Sequence changes in a minibinder against a bacterial SRPBCC domain-containing protein

The starting design is a 64-residue minibinder that rests against a bacterial SRPBCC domain-containing protein through its first and third helices and several loops.

Target sequence: MTERSFTTTNVVDQTPMEVFDAVNNVRGWWSTDIDGPTDVAGAEFSYHYQDIHRHRFKIVEFVPGETVEWLCVEGYFNFTADPQERTDTRIRFDISPEGEGTRLRFTHVGLTRHHECYDVCANAWGGYVGSSLKTLIATGSGDRNNEVRNAEALQQRH

Starting design: MSYRDLSPEEKAERLREFRESYRAFVAVSREYRAQGLDSIDVPEDIEDRLKDSPFSPRELARIF

Co-folded model of the target and the binder:
């Protein structure tokens, strides 16, 4: 039984280049709290959320209309037994024509069911990639996290 | 009010709530996996089971 990396697939009506551009508009579908370029080959960008986690990525593959891959050069969770368990994993987007539309395959290479964080990361990617990114591609607006919206939701839980 | 405006006590409470919710979500997800189901296949069931957690599964997702 081979341990499989988390993966999810979208099929959309937009072209491969429209999908490629949306993927690289990371602030449009994931978070506004990203520092650094997200659309330049070899660039590094970072993301953090409060004191819970932080990550830094390097864009190691960048083939227009076909492939984007990020290497997680440093990952930190303040809540797992191994806080560095995301380090050296890869975030990969594979884009290809499918019928009259476009297939987008997301893979978090190295994120497997053996890892403590698998379930929470898979849950998050399902929302961000499966819904937010798909909506960004289709409409030009995603449903990314931001600190103000999350703070308002938390306060409402009394 | 942004997160960085919170007092040390308020930040500690948020982390406590997060950790409680995280542990509950992982435990329920593993129960489903033992039955041959991933949590992503039963989103309404897991959301209902964890509706009283400090952070629901949907709210946890937004933290990442």
């Amino acid at each position: 039984m081979t341990e499989r990396s988390f993966t999810t697939t979208n099929v959309v009506d937009q072209t491969p280049m429209e999908v490629f551009d949306a993927v690289n508009n990371v602030r449009g579908w994931w978070s506004t709290d990203i520092d650094g370029p997200t659309d330049v080959a070899g660039a590094e960008f970072s993301y953090h959320y409060q004191d819970i986690h932080r990550h830094r990525f390097k864009i190691v593959e960048f083939v227009p209309g076909e492939t984007v891959e990020w290497l997680c050069v440093e990952g930190y969770f303040n809540f797992t037994a191994d806080p560095q368990e995301r380090t050296d994993t890869r975030i990969r987007f594979d884009i290809s024509p499918e019928g009259e539309g476009t297939r987008l395959r997301f893979t978090h290479v190295g994120l497997t069911r053996h890892h403590e964080c698998y379930d929470v990361c898979a849950n998050a990617w399902g929302g961000y990639v499966g819904s937010s990114l798909k909506t960004l591609i289709a409409t030009g607006s995603g449903d990314r996290n931001n600190e103000v919206r999350n703070a308002e939701a938390l306060q409402q839980r009394h | 009010m942004s997160y960085r405006d919170l007092s040390p006590e308020e930040k500690a409470e948020r982390l406590r709530e997060f950790r409680e919710s995280y542990r509950a979500f992982v435990a329920v997800s593993r129960e489903y996996r033992a039955q041959g189901l991933d949590s992503i296949d039963v989103p309404e069931d897991i959301e209902d089971r964890l509706k009283d957690s400090p952070f629901s599964p949907r709210e946890l997702a937004r933290i990442f």

From helix 1, binder Phe18, Tyr22 and Phe25 cover a surface that includes target Ile52, Phe79 and Val120. Binder Arg62, in helix 3, makes a network of polar contacts, and the terminal Phe64 lies among nonpolar target side chains. Every structure and outcome described here is computed, and none is measured.

1. The first candidate carries S53E and R62P. Loop residue Ser53 has a backbone hydrogen bond to target Arg157, while Arg62 bonds to target Tyr128, Arg144 and Asn145 and forms a salt bridge with Asp143. The modelled interface deteriorates sharply. Glu53 has no stable partner, and of those bonds Pro62 retains only the one to Tyr128. Loss of the charged network is a likely cause, and proline may also strain the helix.

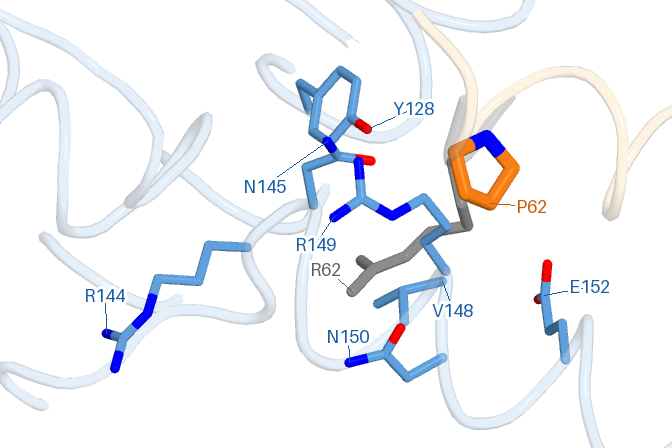
R62P with target Tyr128, Arg144, Asn145 and Arg149, showing the old side chain in gray, the new in orange and the target in blue. These views use one predicted model apiece and draw its polar contacts as dashes; some don't hold up in repeat predictions, and the text doesn't count them.

2. F18M and F25Y alter helix 1, where Phe18 lies against target Ile52 and Phe79, and Phe25 against target Asp119, Val120 and Asn123. The pair is predicted to be tolerated, without displacing the starting design. Met18 keeps the same partners, and Tyr25 gives up Asn123 but hydrogen-bonds to the Asp119 backbone. Both probably preserve enough nonpolar bulk.

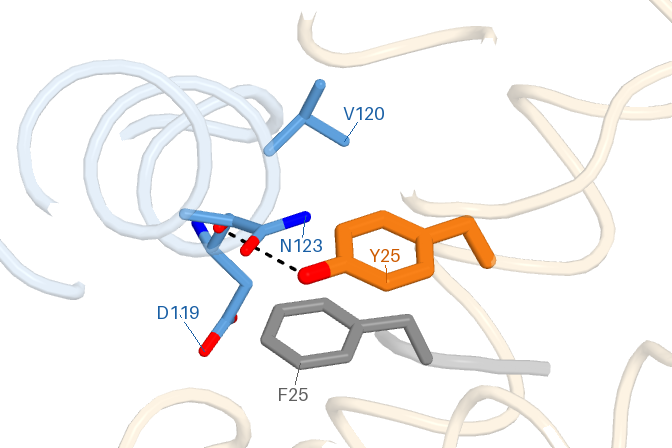
F25Y with target Asp119, Val120 and Asn123.

3. L15M and R33Y also fall in helix 1. Leu15 grazes target Ile52 and Asn78, and Arg33 pairs with target Asp119 while lying near the like-charged Arg113. The modelled interface holds level, and neither change is kept. Met15 settles against Ile52, while Tyr33 contacts Arg113 and hydrogen-bonds to target Glu3, perhaps offsetting the lost salt bridge.

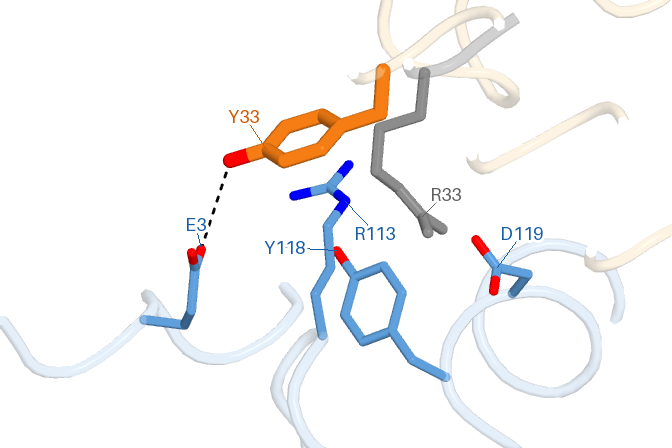
R33Y with target Glu3, Arg113 and Asp119.

4. This candidate combines L15Y, F25L, S39D and R62N. Leu15 and loop residue Ser39 make only marginal contact, the latter with target Asp119, whereas Phe25 covers target Val120 and Arg62 pairs with target Asp143. It is a far poorer predicted binder and cannot be placed reliably. Removing the arginine or putting an acid beside Asp119 could contribute, but the effects cannot be separated.

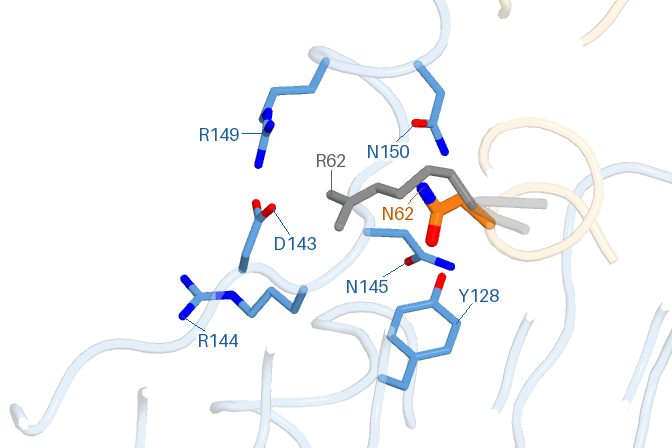
R62N laid onto the earlier design's pose, with target Tyr128, Asp143 and Asn145.

5. L15A shortens the peripheral Leu15, and F64Q replaces the ring that sits among target Phe77, Phe79, Val120 and Ala124. The changes are predicted to be severely damaging, and no dependable binding arrangement emerges. A polar amide is probably a poor substitute for phenylalanine in this hydrophobic pocket.

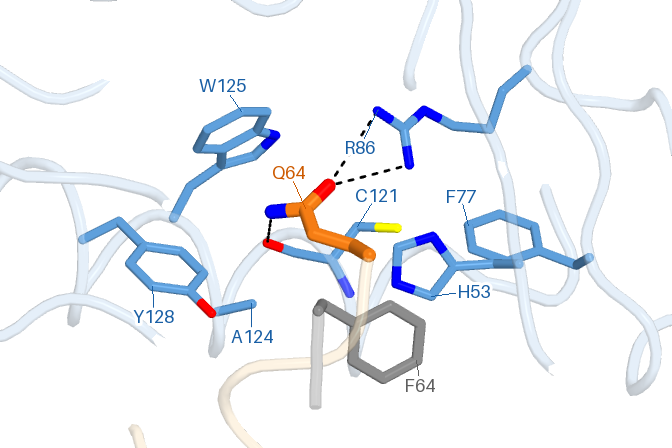
F64Q with target His53, Phe77 and Ala124.

6. S29A, at a contact with target Asp119, accompanies E59Q, A61V and I63T in helix 3. Glu59 pairs with target Arg157, Ala61 meets target Asn123 and Ala124, and Ile63 meets target Tyr49 and Ile52. The modelled interface deteriorates. Ala29 and Val61 keep their partners, but the salt bridge disappears, Thr63 leaves Ile52, and the binder shifts, taking its Tyr3 off target Gln50 and Asp51. That rearrangement may explain the decline.

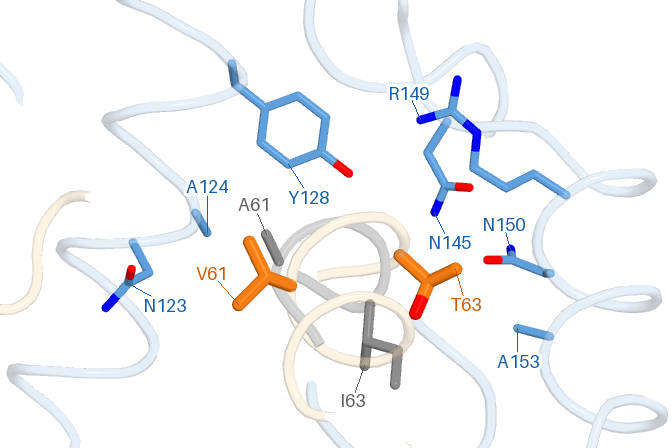
I63T and A61V with target Asn123, Ala124, Asn145 and Arg149.

7. M1Q changes a terminal residue that brushes target Gln155, and Y22F removes the hydroxyl from a tyrosine hydrogen-bonded to target Glu116. Predicted binding is about the same, so the starting design remains the running best. The binder shifts, with Phe22 leaving Glu116 but touching target Ile52, Phe79 and Val120. The ring may matter more than its hydroxyl.

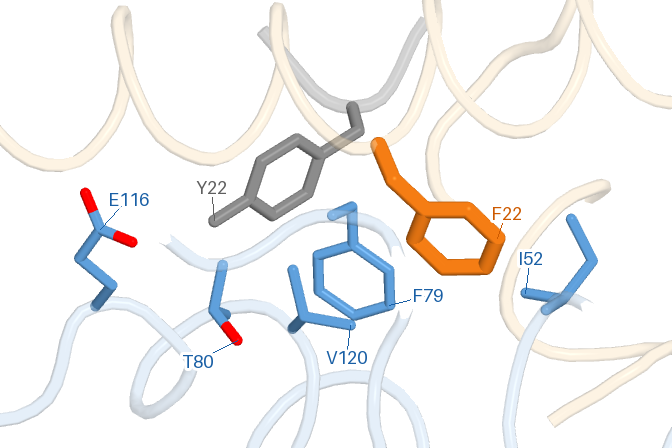
Y22F with target Ile52, Phe79, Glu116 and Val120.

8. R4N, R19F, I63V and F64A come together. Arg4 has no regular partner, Arg19 bonds to the backbone of target Asn78, Ile63 meets target Tyr49 and Ile52, and Phe64 fills the hydrophobic pocket. The result is a much poorer predicted binder. Phe19 and Val63 still lie against the target and Asn4 grazes it, but Ala64 hardly reaches target His53 and Val120. The vacated pocket is the likeliest explanation.

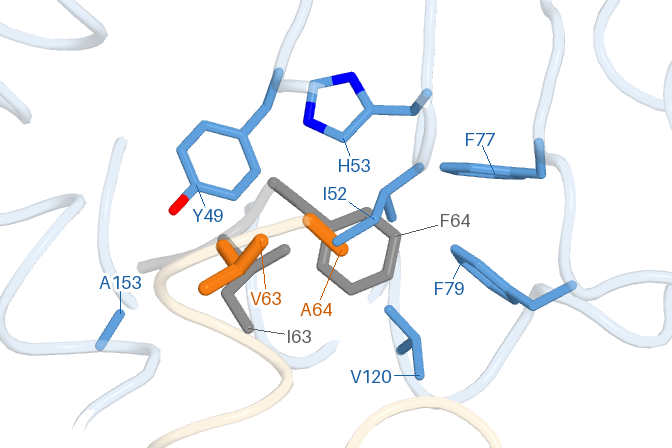
F64A and I63V with target Tyr49, Ile52, Phe77, Phe79 and Val120.

9. F18N and F25N put small amides in place of the helix 1 rings covering target Ile52, Phe79 and Val120. The modelled interface deteriorates greatly, leaving the binder's position uncertain. Since methionine and tyrosine are tolerated at these sites, one or both probably need a large, mostly nonpolar side chain.

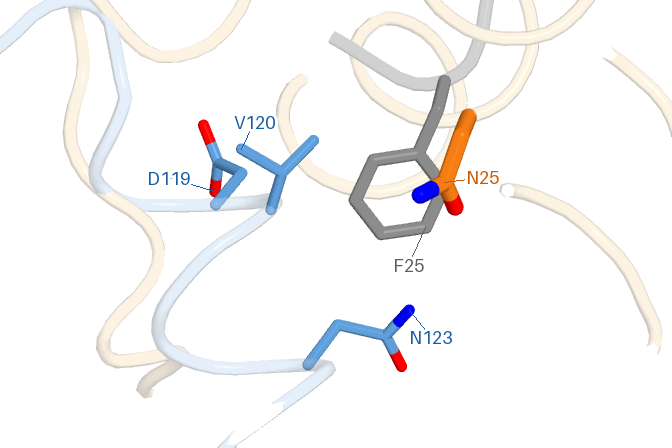
F25N laid onto the earlier design's pose, with target Asp119, Val120 and Asn123.

10. I40T and S56T alter loop residues with faint contacts, Ile40 to target Phe6 and Ala122, and Ser56 to target Arg157. The pair is predicted to be advantageous, and this candidate becomes the running best. Thr40 rests against Ala122, neighbouring binder Ser39 gains a hydrogen bond to target Asp119, and Thr56 stays marginal. The smaller residue at position 40 may let its loop sit closer.

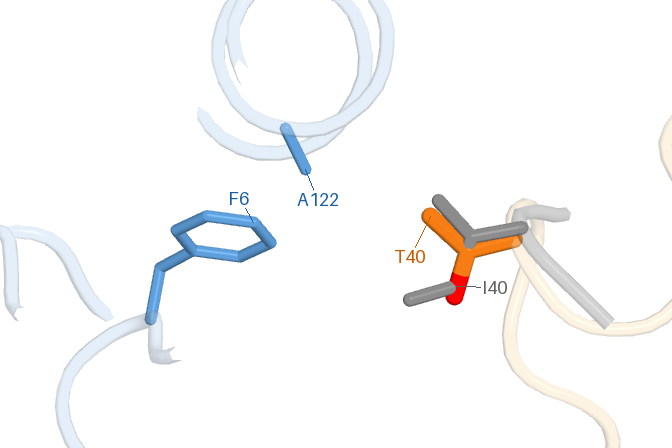
I40T with target Phe6 and Ala122.

11. R30K changes a helix 1 residue that skims target Glu116, and F64N replaces the pocket-filling ring. Together they are predicted to be highly damaging. Lys30 has no lasting contact, and Asn64 keeps only a backbone hydrogen bond to target Trp30. As with glutamine and alanine, lost hydrophobic packing at position 64 is the probable cause.

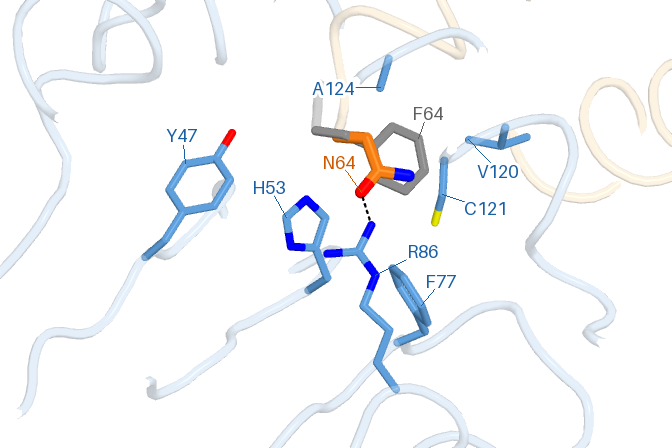
F64N with target His53, Phe77, Val120 and Ala124.

12. L15Q and K51L lie at the rim, where Leu15 lightly contacts target Asn78 and loop residue Lys51 just reaches target Arg157. The candidate is a comparable predicted binder and is not carried forward. Gln15 hydrogen-bonds to Asn78 and Leu51 remains peripheral, while binder Arg62 loses a backbone bond to target Asn150. Gain and loss may cancel.

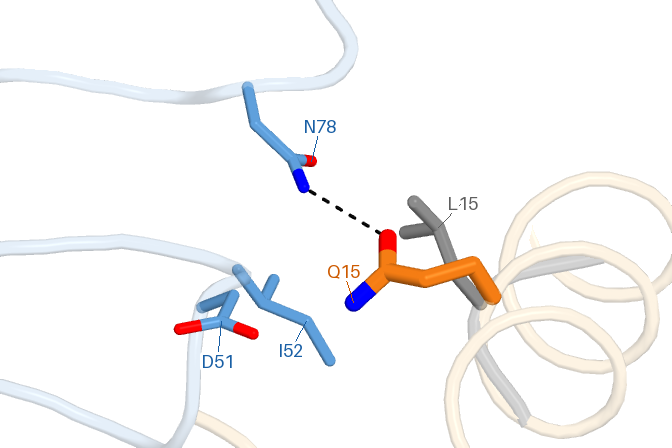
L15Q with target Asp51, Ile52 and Asn78.

13. F18L replaces the ring against target Ile52 and Phe79, and R33D reverses the charge paired with target Asp119. The modelled interface deteriorates markedly. Leu18 keeps both partners and Asp33 forms a salt bridge with target Arg113 instead, so the local contacts do not readily explain the size of the decline. Contacts lost by binder Pro54 and Arg62 may contribute.

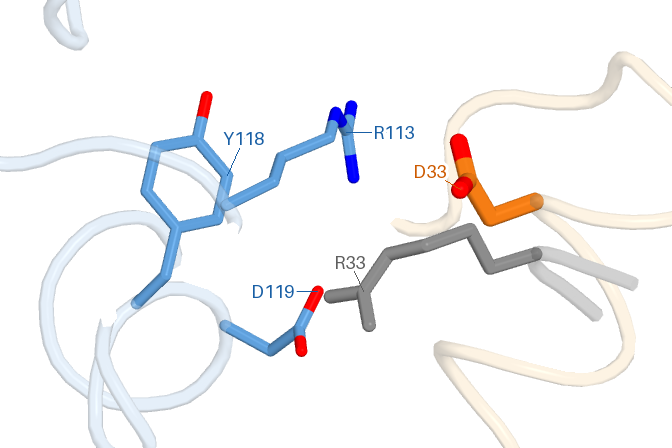
R33D with target Arg113, Tyr118 and Asp119.

14. M1Q and A61V are now paired. Met1 has no consistent contact in the running best, and Ala61 meets target Asn123 and Ala124. The modelled interface improves, and both changes are kept. Gln1 makes a backbone hydrogen bond to target Gln155, and Val61 holds the same partners, perhaps filling the space better. Binder Tyr3 also gains target Ala151 and Leu154, although some backbone bonds elsewhere are lost. Both changes appear in earlier candidates that bring no gain, so context probably matters.

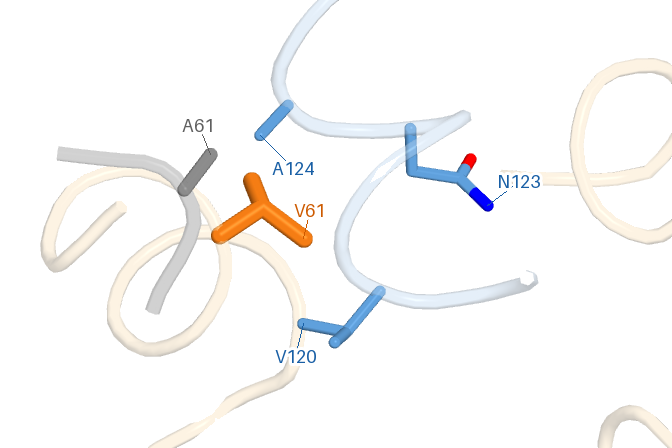
A61V with target Val120, Asn123 and Ala124.

15. The next candidate carries R14E, D38E, E59Q and I63S. Arg14 in helix 1 and Asp38 in a loop lie near like charges, target Arg157 and Asp119 respectively. Glu59 now grazes target His158, and Ile63 contacts target Tyr49 and Leu154. This is a better predicted binder and becomes the running best. Glu14 forms a salt bridge with Arg157 and a hydrogen bond with His158, while Glu38, still near Asp119, pairs with target Arg113. Gln59 lies against Arg157, and Ser63 retains Tyr49. Better charge matching is a plausible reason, though no change is isolated.

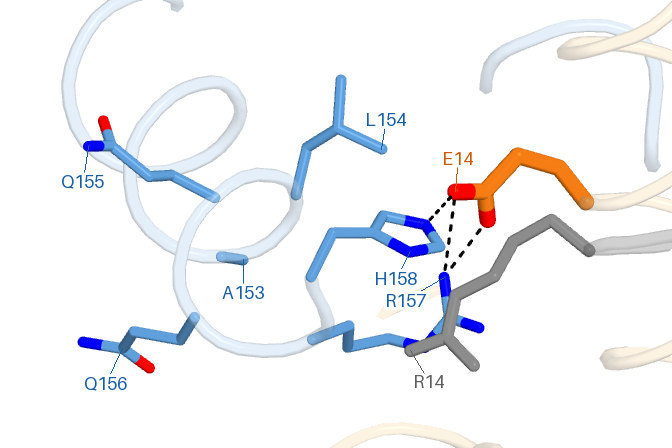
R14E with target Leu154, Arg157 and His158.

16. Q1I, F18M, F55Q and Q59W are made together. Gln1 now skims target Ala151 and Leu154, Phe18 covers target Ile52 and Phe79, and both loop residue Phe55 and Gln59 contact target Arg157. The set is predicted to be strongly damaging. Ile1 and Trp59 keep those partners, but Gln55 disengages, and Met18 leaves Phe79 while reaching target Tyr49, Gln50 and Arg157. Because F18M is tolerated earlier, losing Phe55 may matter more.

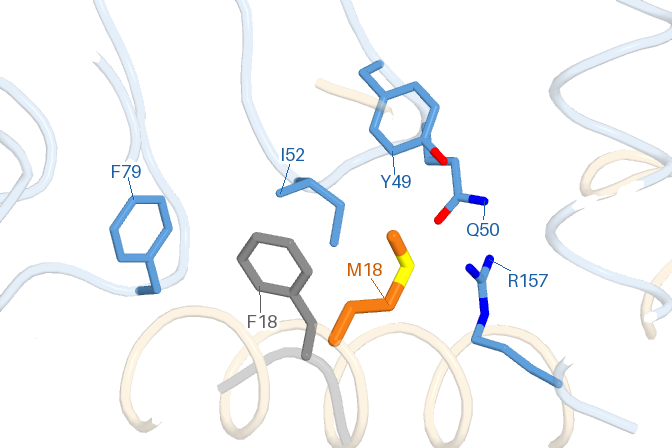
F18M with target Tyr49, Gln50, Ile52, Phe79 and Arg157.

17. S29R enlarges a helix 1 residue touching target Asp119, and F55E replaces the ring against target Arg157. The candidate is a far poorer predicted binder, with no trustworthy placement. Although both changes offer complementary charges, arginine may crowd its site, and glutamate lacks the flat face that can stack against Arg157.

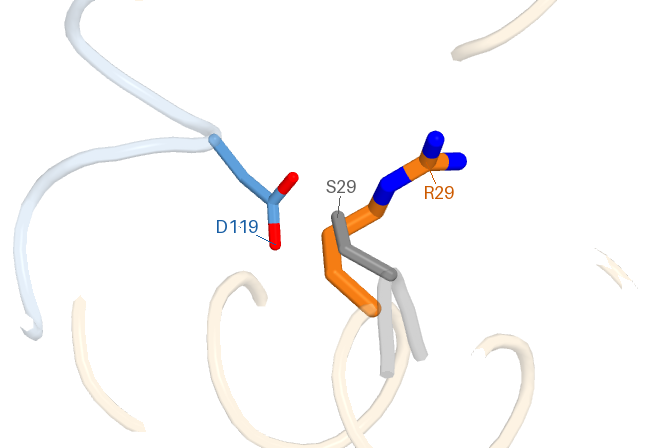
S29R with target Asp119.

18. R19A removes a side chain that bonds to target Asn78 and contacts Phe79, while V61R introduces a long, charged residue beside target Asn123 and Ala124. The modelled interface deteriorates severely, and the binder cannot be positioned with confidence. Lost hydrogen bonds, crowding at a site that accepts alanine and valine, or both may be responsible.

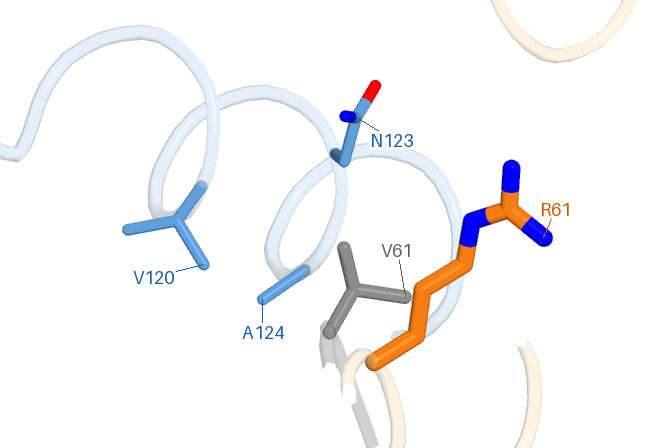
V61R with target Val120, Asn123 and Ala124.

The best design overall is candidate 15, which carries M1Q, R14E, D38E, I40T, S56T, E59Q, A61V and I63S. It is a far better predicted binder than the starting design, and its interface is modelled with confidence.

Final design: QSYRDLSPEEKAEELREFRESYRAFVAVSREYRAQGLESTDVPEDIEDRLKDSPFTPRQLVRSF

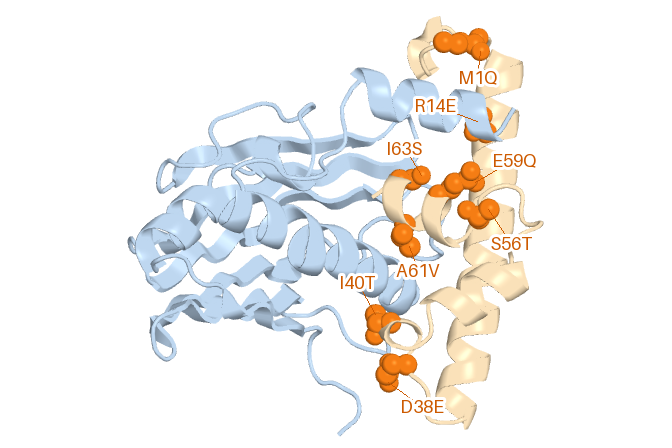
The final complex, with the target in pale blue, the binder in pale orange and side chains that differ from the start as orange spheres.

The predictions favor a hydrophobic centre, with binder Phe64 in the pocket formed by target Phe77, Phe79, Val120 and Ala124, and bulky, mostly nonpolar residues at binder positions 18, 22 and 25. Around it they favor matched charges: Arg62 with target Asp143, Arg33 with target Asp119, Glu38 with target Arg113, and Glu14 with target Arg157. They also favor keeping Phe55 against target Arg157, Arg19 bonded to target Asn78, and compact side chains at binder positions 29, 40 and 61.

Because every candidate combines changes, these assignments are inferences. The predictions argue against small or polar residues at binder position 64, small amides at 18 and 25, polar replacements for Phe55, removal of Arg62, and arginine at 29 or 61.